# A nanobody against a bacterial methyltransferase

A single phenylalanine, the only one in the target chain, stood on a strand between two isoleucines, close in sequence to a run of acidic residues. The chain came from a Terrabacteria group methyltransferase and may represent one domain of it. All structures were computed, and every effect described here rests on a model's assessment of the interface rather than on measurement.

Target sequence: MNNKILIRLYIPLIEEEYDIFIPINKRVGTIKQLLEKCISEQNDNGYVLAEDTNLYSKETGKVYDVQLLVKDTDLKNGSRVVLL

Starting nanobody sequence: QVQLVESGGGSVQAGGSLRLSCAASGNISDIYAVGWFRQAPGKEREGVAALSWSDGSTYYADSVKGRFTVSLDNAKNTVYLQMNSLKPEDTALYYCAASGDYLFSPTLSKLLYLYWGQGTQVTVSA

This is the structural model for those sequences.
């Protein structure tokens, strides 16, 4: 039943904030890559993501380790996350 | 790797009904959710309804709640949008879209949708 969590994602490059369900059984890096693809494909006007984007906790400023599963991080429902 | 083809658009008088279809083909296992979006002339594309492919959950824009119903026929890999009690303000080009694996926004944000159809026109006359 708790296979996913609802996070609030802020993306400074496009100045947008979204509520997104993410699965707890996927690696942070996998989620990051899909988000990067989504931004890149929605955006014909040439937003350029940095090659080394990261997911950060807005509360602590920590970078989430791309090798961890979401369930093995402190991410939970209501977590505020930044993709930079 | 996913193709989406909309059909079922047309012209109808206010109060009427239409059913749109979105047939999915290709790597169906890559689809997590299907959304319906619309764009009226001079306006931004907006989310209308969405359906999670995995558990059948549905989400609707406030402007269409109670009038539109999204559903899935798994056997045909086809998502439907039943539009009832149509109003002139529902006139738009309607697109279906599919999200990538496992990400989904309940707020109908187009950000997460990677695959888009060509659109089908719906025209509602007063």
């Amino acid at each position: 039943m708790n296979n996913k969590i609802l996070i609030r994602l802020y993306i400074p490059l496009i100045e947008e904030e979204y509520d997104i369900f993410i699965p707890i059984n996927k690696r942070v890096g996998t989620i990051k890559q899909l988000l990067e693809k989504c931004i890149s494909e929605q955006n014909d006007n040439g937003y350029v993501l940095a090659e080394d984007t990261n997911l950060y906790s807005k509360e602590t400023g920590k970078v989430y380790d791309v090798q961890l599963l979401v369930k093995d991080t402190d991410l939970k429902n209501g977590s505020r996350v930044v993709l930079l | 790797q996913v193709q989406l083809v909309e059909s079922g658009g047309g012209s109808v008088q206010a109060g009427g009904s239409l059913r749109l279809s979105c047939a999915a083909s290709g790597n169906i296992s890559d689809i997590y959710a299907v959304g319906w979006f619309r764009q009226a002339p001079g306006k931004e594309r907006e989310g209308v309804a969405a359906l999670s492919w995995s558990d059948g959950s549905t989400y609707y824009a406030d402007s269409v709640k109670g009038r539109f119903t999204v559903s899935l026929d798994n056997a045909k890999n086809t998502v439907y949008l039943q539009m009832n009690s149509l109003k002139p303000e529902d006139t738009a080009l309607y697109y279906c879209a599919a999200s990538g694996d496992y990400l989904f926004s309940p707020t109908l944000s187009k950000l997460l949708y990677l695959y888009w159809g060509q659109g089908t026109q719906v025209t509602v006359s007063a």

Edits refer to the nanobody, and numbering is sequential along each chain rather than by an antibody scheme. The starting design, which the model could not place reliably on the target, was the first running best.

## Variant 1

With p.Phe104Val, p.Leu111Ser and p.Leu114Ser in CDR3, predicted affinity fell below that of the start. The edits stripped hydrophobic bulk from the loop, but neither design had a trustworthy pose, so contacts could not explain the decline.

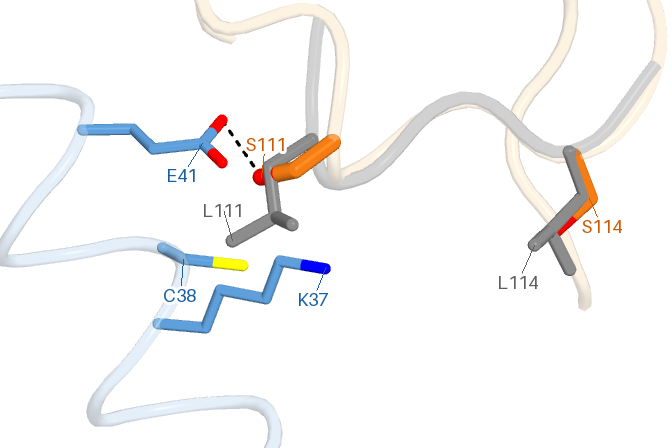
Edits p.Leu111Ser and p.Leu114Ser near target Lys37, Cys38 and Glu41, with the old binder overlaid on the new pose (old side chains gray, new orange, target blue). Here and below, any dashes link polar atoms that lie close in one sampled model; some don't hold up in repeat predictions, and the text doesn't count them.

## Variant 2

The CDR3 edits p.Leu103Ile, p.Phe104Tyr and p.Leu112Ile greatly improved predicted binding, giving a new running best. A definite pose emerged. Ile103 nestled against target Ile22, Leu34 and Leu35, and Ile112 against target Tyr18, Ile20 and Cys38. Tyr104 lay on target Lys4 and Phe21, forming a backbone hydrogen bond with the latter. Beta-branched isoleucines favor extended backbones and may have suited this strand edge, though no edit was isolated.

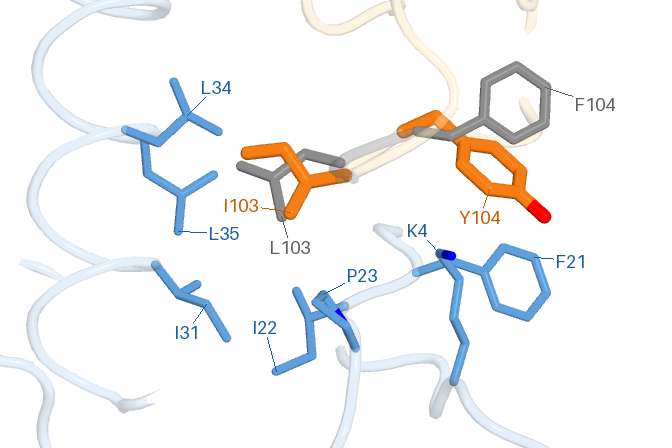
Edits p.Leu103Ile and p.Phe104Tyr with target Lys4, Phe21, Ile22, Leu34 and Leu35.

## Variant 3

Combining p.Asp30Ser in CDR1 with p.Tyr102Glu in CDR3 sharply decreased predicted affinity. Tyr102 had rested on target Pro23, Lys26 and Leu34, whereas Asp30 had no persistent partner. The pose became uncertain, and either edit could have been responsible.

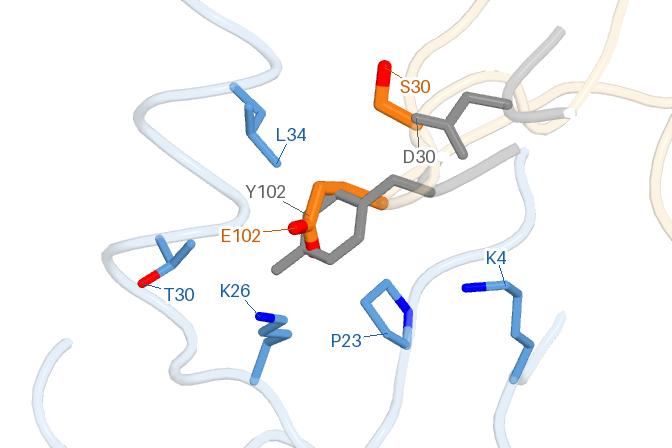
Edits p.Tyr102Glu and p.Asp30Ser, shown with target Pro23, Lys26 and Leu34.

## Variant 4

A design carrying p.Ile103Thr and p.Pro106Ile was expected to be a much weaker binder. It lacked a reliable pose. Threonine brought a hydroxyl to the position facing target Ile22, Leu34 and Leu35, while the other edit removed a rigid ring from target Leu6 and Phe21. Either change plausibly disturbed the fit.

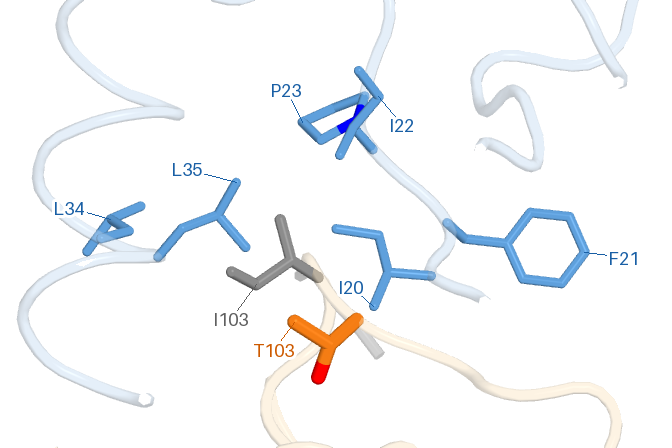
Edit p.Ile103Thr beside target Ile22, Leu34 and Leu35.

## Variant 5

Predicted binding was greatly reduced by p.Tyr102Gln with p.Tyr104Phe. The model no longer settled on a pose. Position 102 had lost its ring against target Pro23, Lys26 and Leu34, and position 104 only its hydroxyl near target Lys4 and Phe21; their effects could not be separated.

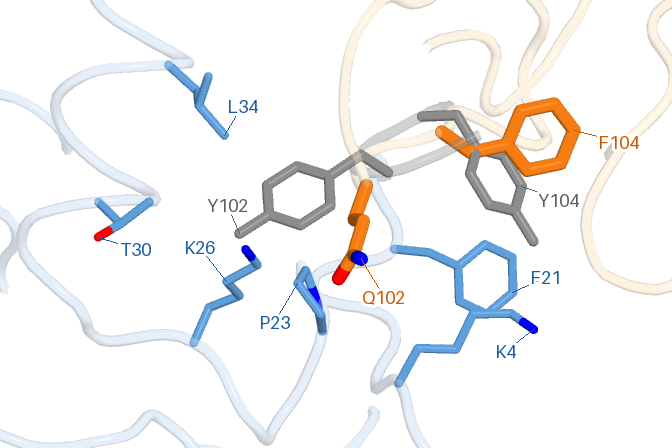
Edits p.Tyr104Phe and p.Tyr102Gln with target Lys4, Phe21, Pro23, Lys26 and Leu34.

## Variant 6

After p.Tyr113Phe and p.Leu114Val in CDR3, predicted binding was essentially unchanged. Phe113 kept the hydrogen bond to target Gln42, which used the nanobody's backbone and needed no hydroxyl. Valine touched target Cys38 as leucine had. Variant 2 remained the running best.

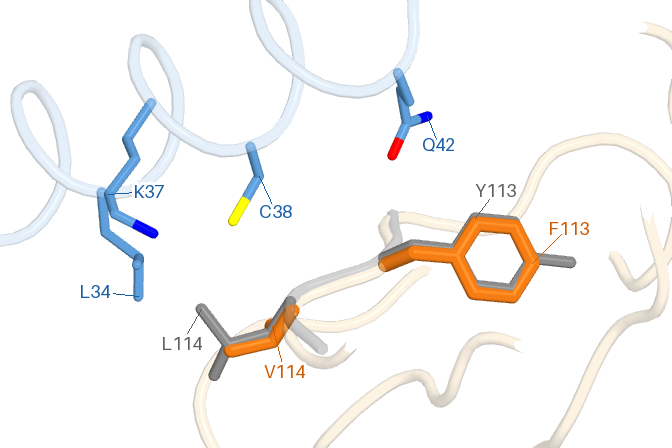
Edits p.Leu114Val and p.Tyr113Phe near target Cys38 and Gln42.

## Variant 7

With p.Tyr102Leu and p.Tyr104Met, predicted affinity fell steeply. Leu102 gained a backbone hydrogen bond to target Lys4 but lost contact with target Lys26. Met104 still paired with target Phe21 through the backbone, yet its side chain lay on target Met1 and Lys4, leaving the phenyl ring. Nanobody Pro106 gained target Asp19, while Ile103 lost target Ile22. The new contacts apparently did not compensate for the lost ones.

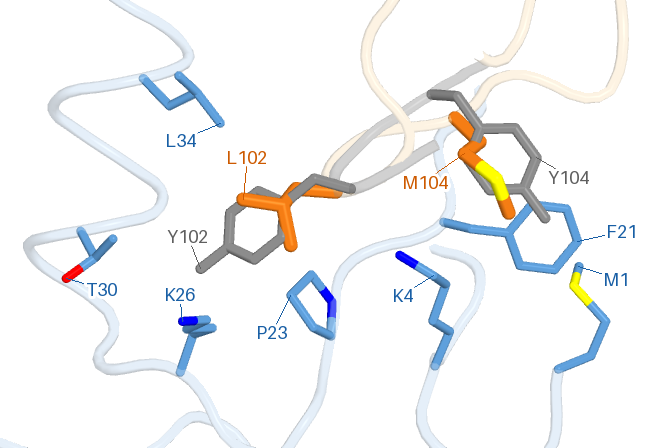
Edits p.Tyr102Leu and p.Tyr104Met with target Met1, Lys4, Phe21, Pro23 and Leu34.

## Variant 8

The pair p.Ser52Arg in CDR2 and p.Asp101Asn in CDR3 increased predicted affinity and was carried into a new running best. Contacts did not explain the gain: neither residue at 52 steadily touched the target, and Asn101 kept the backbone hydrogen bond to target Lys4. Both edits made the nanobody more positive, perhaps suiting the target's acidic stretch.

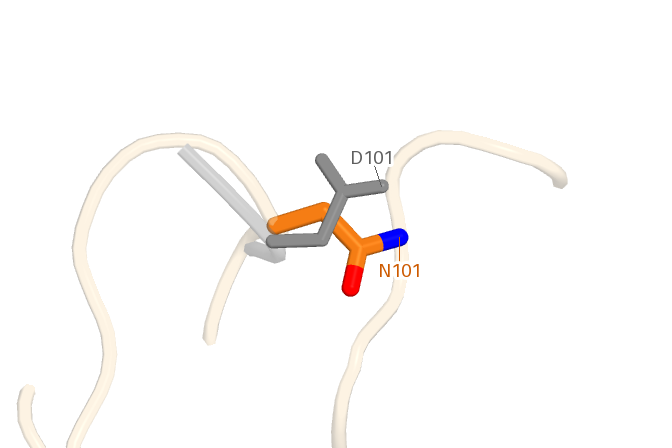
Edit p.Asp101Asn, with no target residue close enough to be drawn.

## Variant 9

Predicted affinity decreased markedly with p.Leu111Tyr and p.Tyr113Leu. Both original residues had hydrogen-bonded through their backbones to target Gln42, and the variant could not be placed with confidence. Moving the aromatic bulk may have reshaped this part of CDR3.

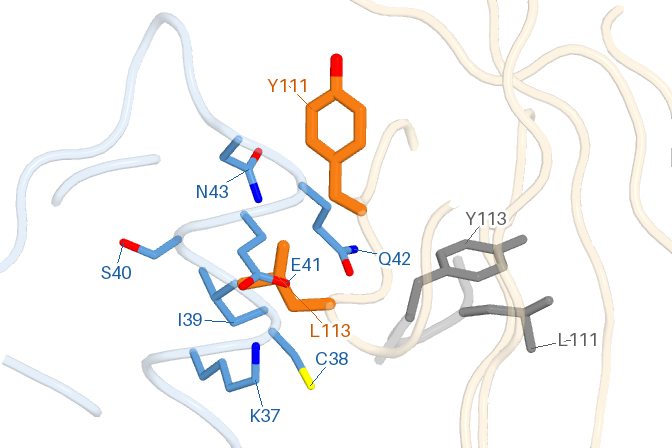
Edits p.Leu111Tyr and p.Tyr113Leu, overlaid on the earlier pose near target Cys38, Glu41 and Gln42.

## Variant 10

The single CDR3 edit p.Lys110Phe greatly reduced predicted binding. Lysine had formed a salt bridge with target Glu16, hydrogen-bonded to the backbone of target Glu17 and leaned on target Tyr18. A phenyl ring offers neither charge nor a donor, which probably explained why no dependable pose remained.

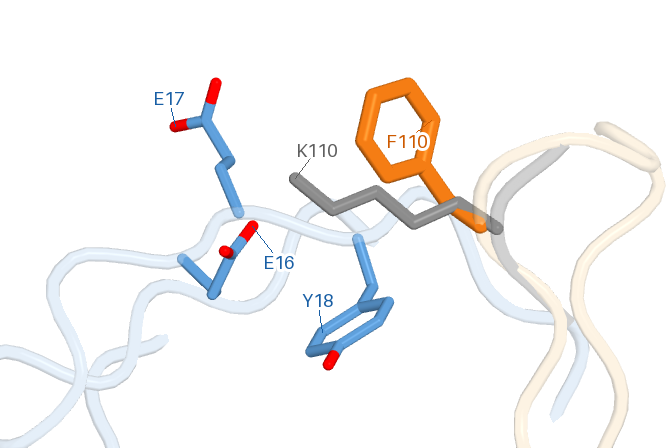
Edit p.Lys110Phe facing target Glu16, Glu17 and Tyr18.

## Variant 11

On its own, p.Tyr113Arg gave what was expected to be a far weaker binder. Arginine touched and hydrogen-bonded to target Gln42, but the pose shifted, and the backbone bonds from nanobody Asn101 to target Lys4 and from nanobody Leu111 to target Gln42 disappeared. Since phenylalanine had been tolerated, an aromatic ring here may have helped hold the loop in place.

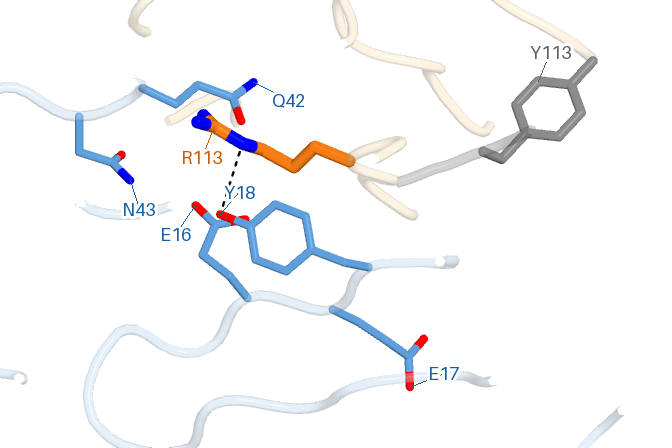
Edit p.Tyr113Arg with target Glu16, Glu17, Tyr18 and Gln42, the old binder overlaid on the new pose.

## Variant 12

Predicted affinity fell with p.Tyr104Ile. Isoleucine preserved the packing on target Lys4 and Phe21 and the backbone bond. Nanobody Ile103 gained target Ile20, but Pro106 lost target Leu6. Tyrosine's broad face may have covered this surface better than a compact branched chain.

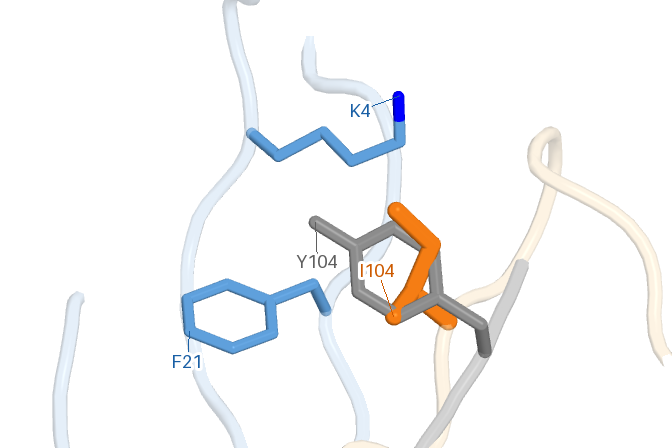
Edit p.Tyr104Ile against target Lys4 and Phe21.

## Variant 13

Introduced alone, p.Tyr102Glu raised predicted affinity, and this variant became the running best. Glutamate gave up target Pro23 but kept target Leu34, added a backbone hydrogen bond to target Lys4, and replaced packing on target Lys26 with a salt bridge. Charge pairing probably helped. The same edit had fared poorly in variant 3, where it accompanied p.Asp30Ser and preceded Arg52 and Asn101, so its value apparently depended on context.

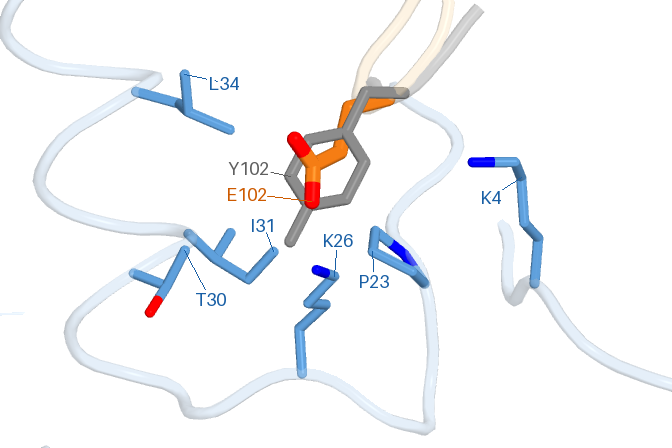
Edit p.Tyr102Glu among target Lys4, Pro23, Lys26 and Leu34.

## Variant 14

Together, p.Asp30Ser, p.Glu102Asp and p.Ile103Leu sharply reduced predicted binding. No convincing pose survived. The shorter aspartate might have reached target Lys26 poorly, and leucine might have fitted target Ile22, Leu34 and Leu35 less well. Ser30 again coincided with a large decline, but was never tested alone.

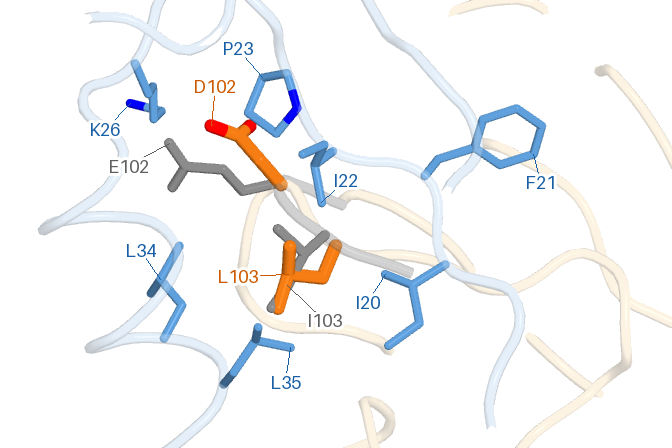
Edits p.Ile103Leu and p.Glu102Asp with target Ile22, Lys26, Leu34 and Leu35.

## Variant 15

With p.Ile103Asp, predicted affinity decreased drastically. The pose became unreliable, probably because a carboxylate is costly to bury among target Ile22, Leu34 and Leu35, where isoleucine had packed.

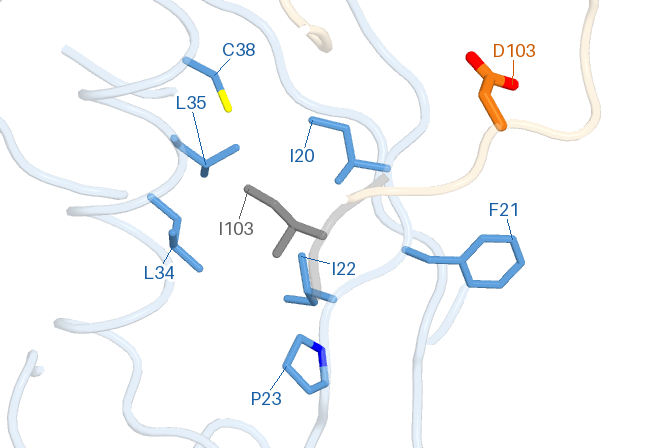
Edit p.Ile103Asp, overlaid on the earlier pose beside target Ile22, Leu34 and Leu35.

## Variant 16

The edit p.Leu114Arg left predicted binding about the same and was not kept. Leucine had touched target Lys37 and Cys38; arginine touched target Leu34 and Cys38, while nanobody Tyr113 stopped packing on target Gln42. Arginine's aliphatic stem presumably stood in for leucine.

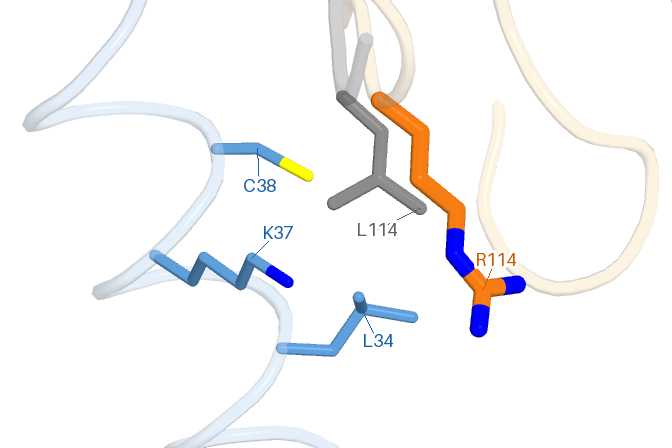
Edit p.Leu114Arg near target Leu34, Lys37 and Cys38.

## What the target wanted

Variant 13 was the best overall, with a confidently modelled interface and far higher predicted affinity than the start. It carried p.Ser52Arg, p.Asp101Asn, p.Tyr102Glu, p.Leu103Ile, p.Phe104Tyr and p.Leu112Ile.

Final nanobody sequence: QVQLVESGGGSVQAGGSLRLSCAASGNISDIYAVGWFRQAPGKEREGVAALRWSDGSTYYADSVKGRFTVSLDNAKNTVYLQMNSLKPEDTALYYCAASGNEIYSPTLSKLIYLYWGQGTQVTVSA

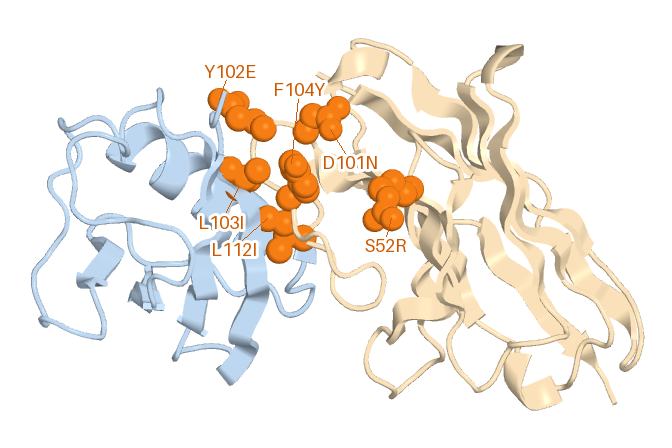
The final complex, with the target pale blue, the nanobody pale orange and side chains differing from the start as orange spheres.

The predictions favored a CDR3 spanning the target's strand edge and neighboring helix. Its hydrophobic center comprised Ile103 against target Ile22, Leu34 and Leu35, Ile112 against target Tyr18 and Ile20, and Pro106 against target Leu6 and Phe21. Tyrosine was preferred at 104, pairing its backbone with target Phe21. Framework Gln39 and Arg45 met target Asp44, and framework Trp116 lay on target Glu41 and Gln42, although no variant tested these.

Complementary charges flanked that center: Lys110 for target Glu16 and, in a design with Arg52 and Asn101, Glu102 for target Lys26. Position 113 appeared to need an aromatic ring, while 114 accepted leucine, valine or arginine. The predictions argued against burying an acid at 103, removing the charge at 110, or replacing the rings at 104 and 113 with nonaromatic side chains.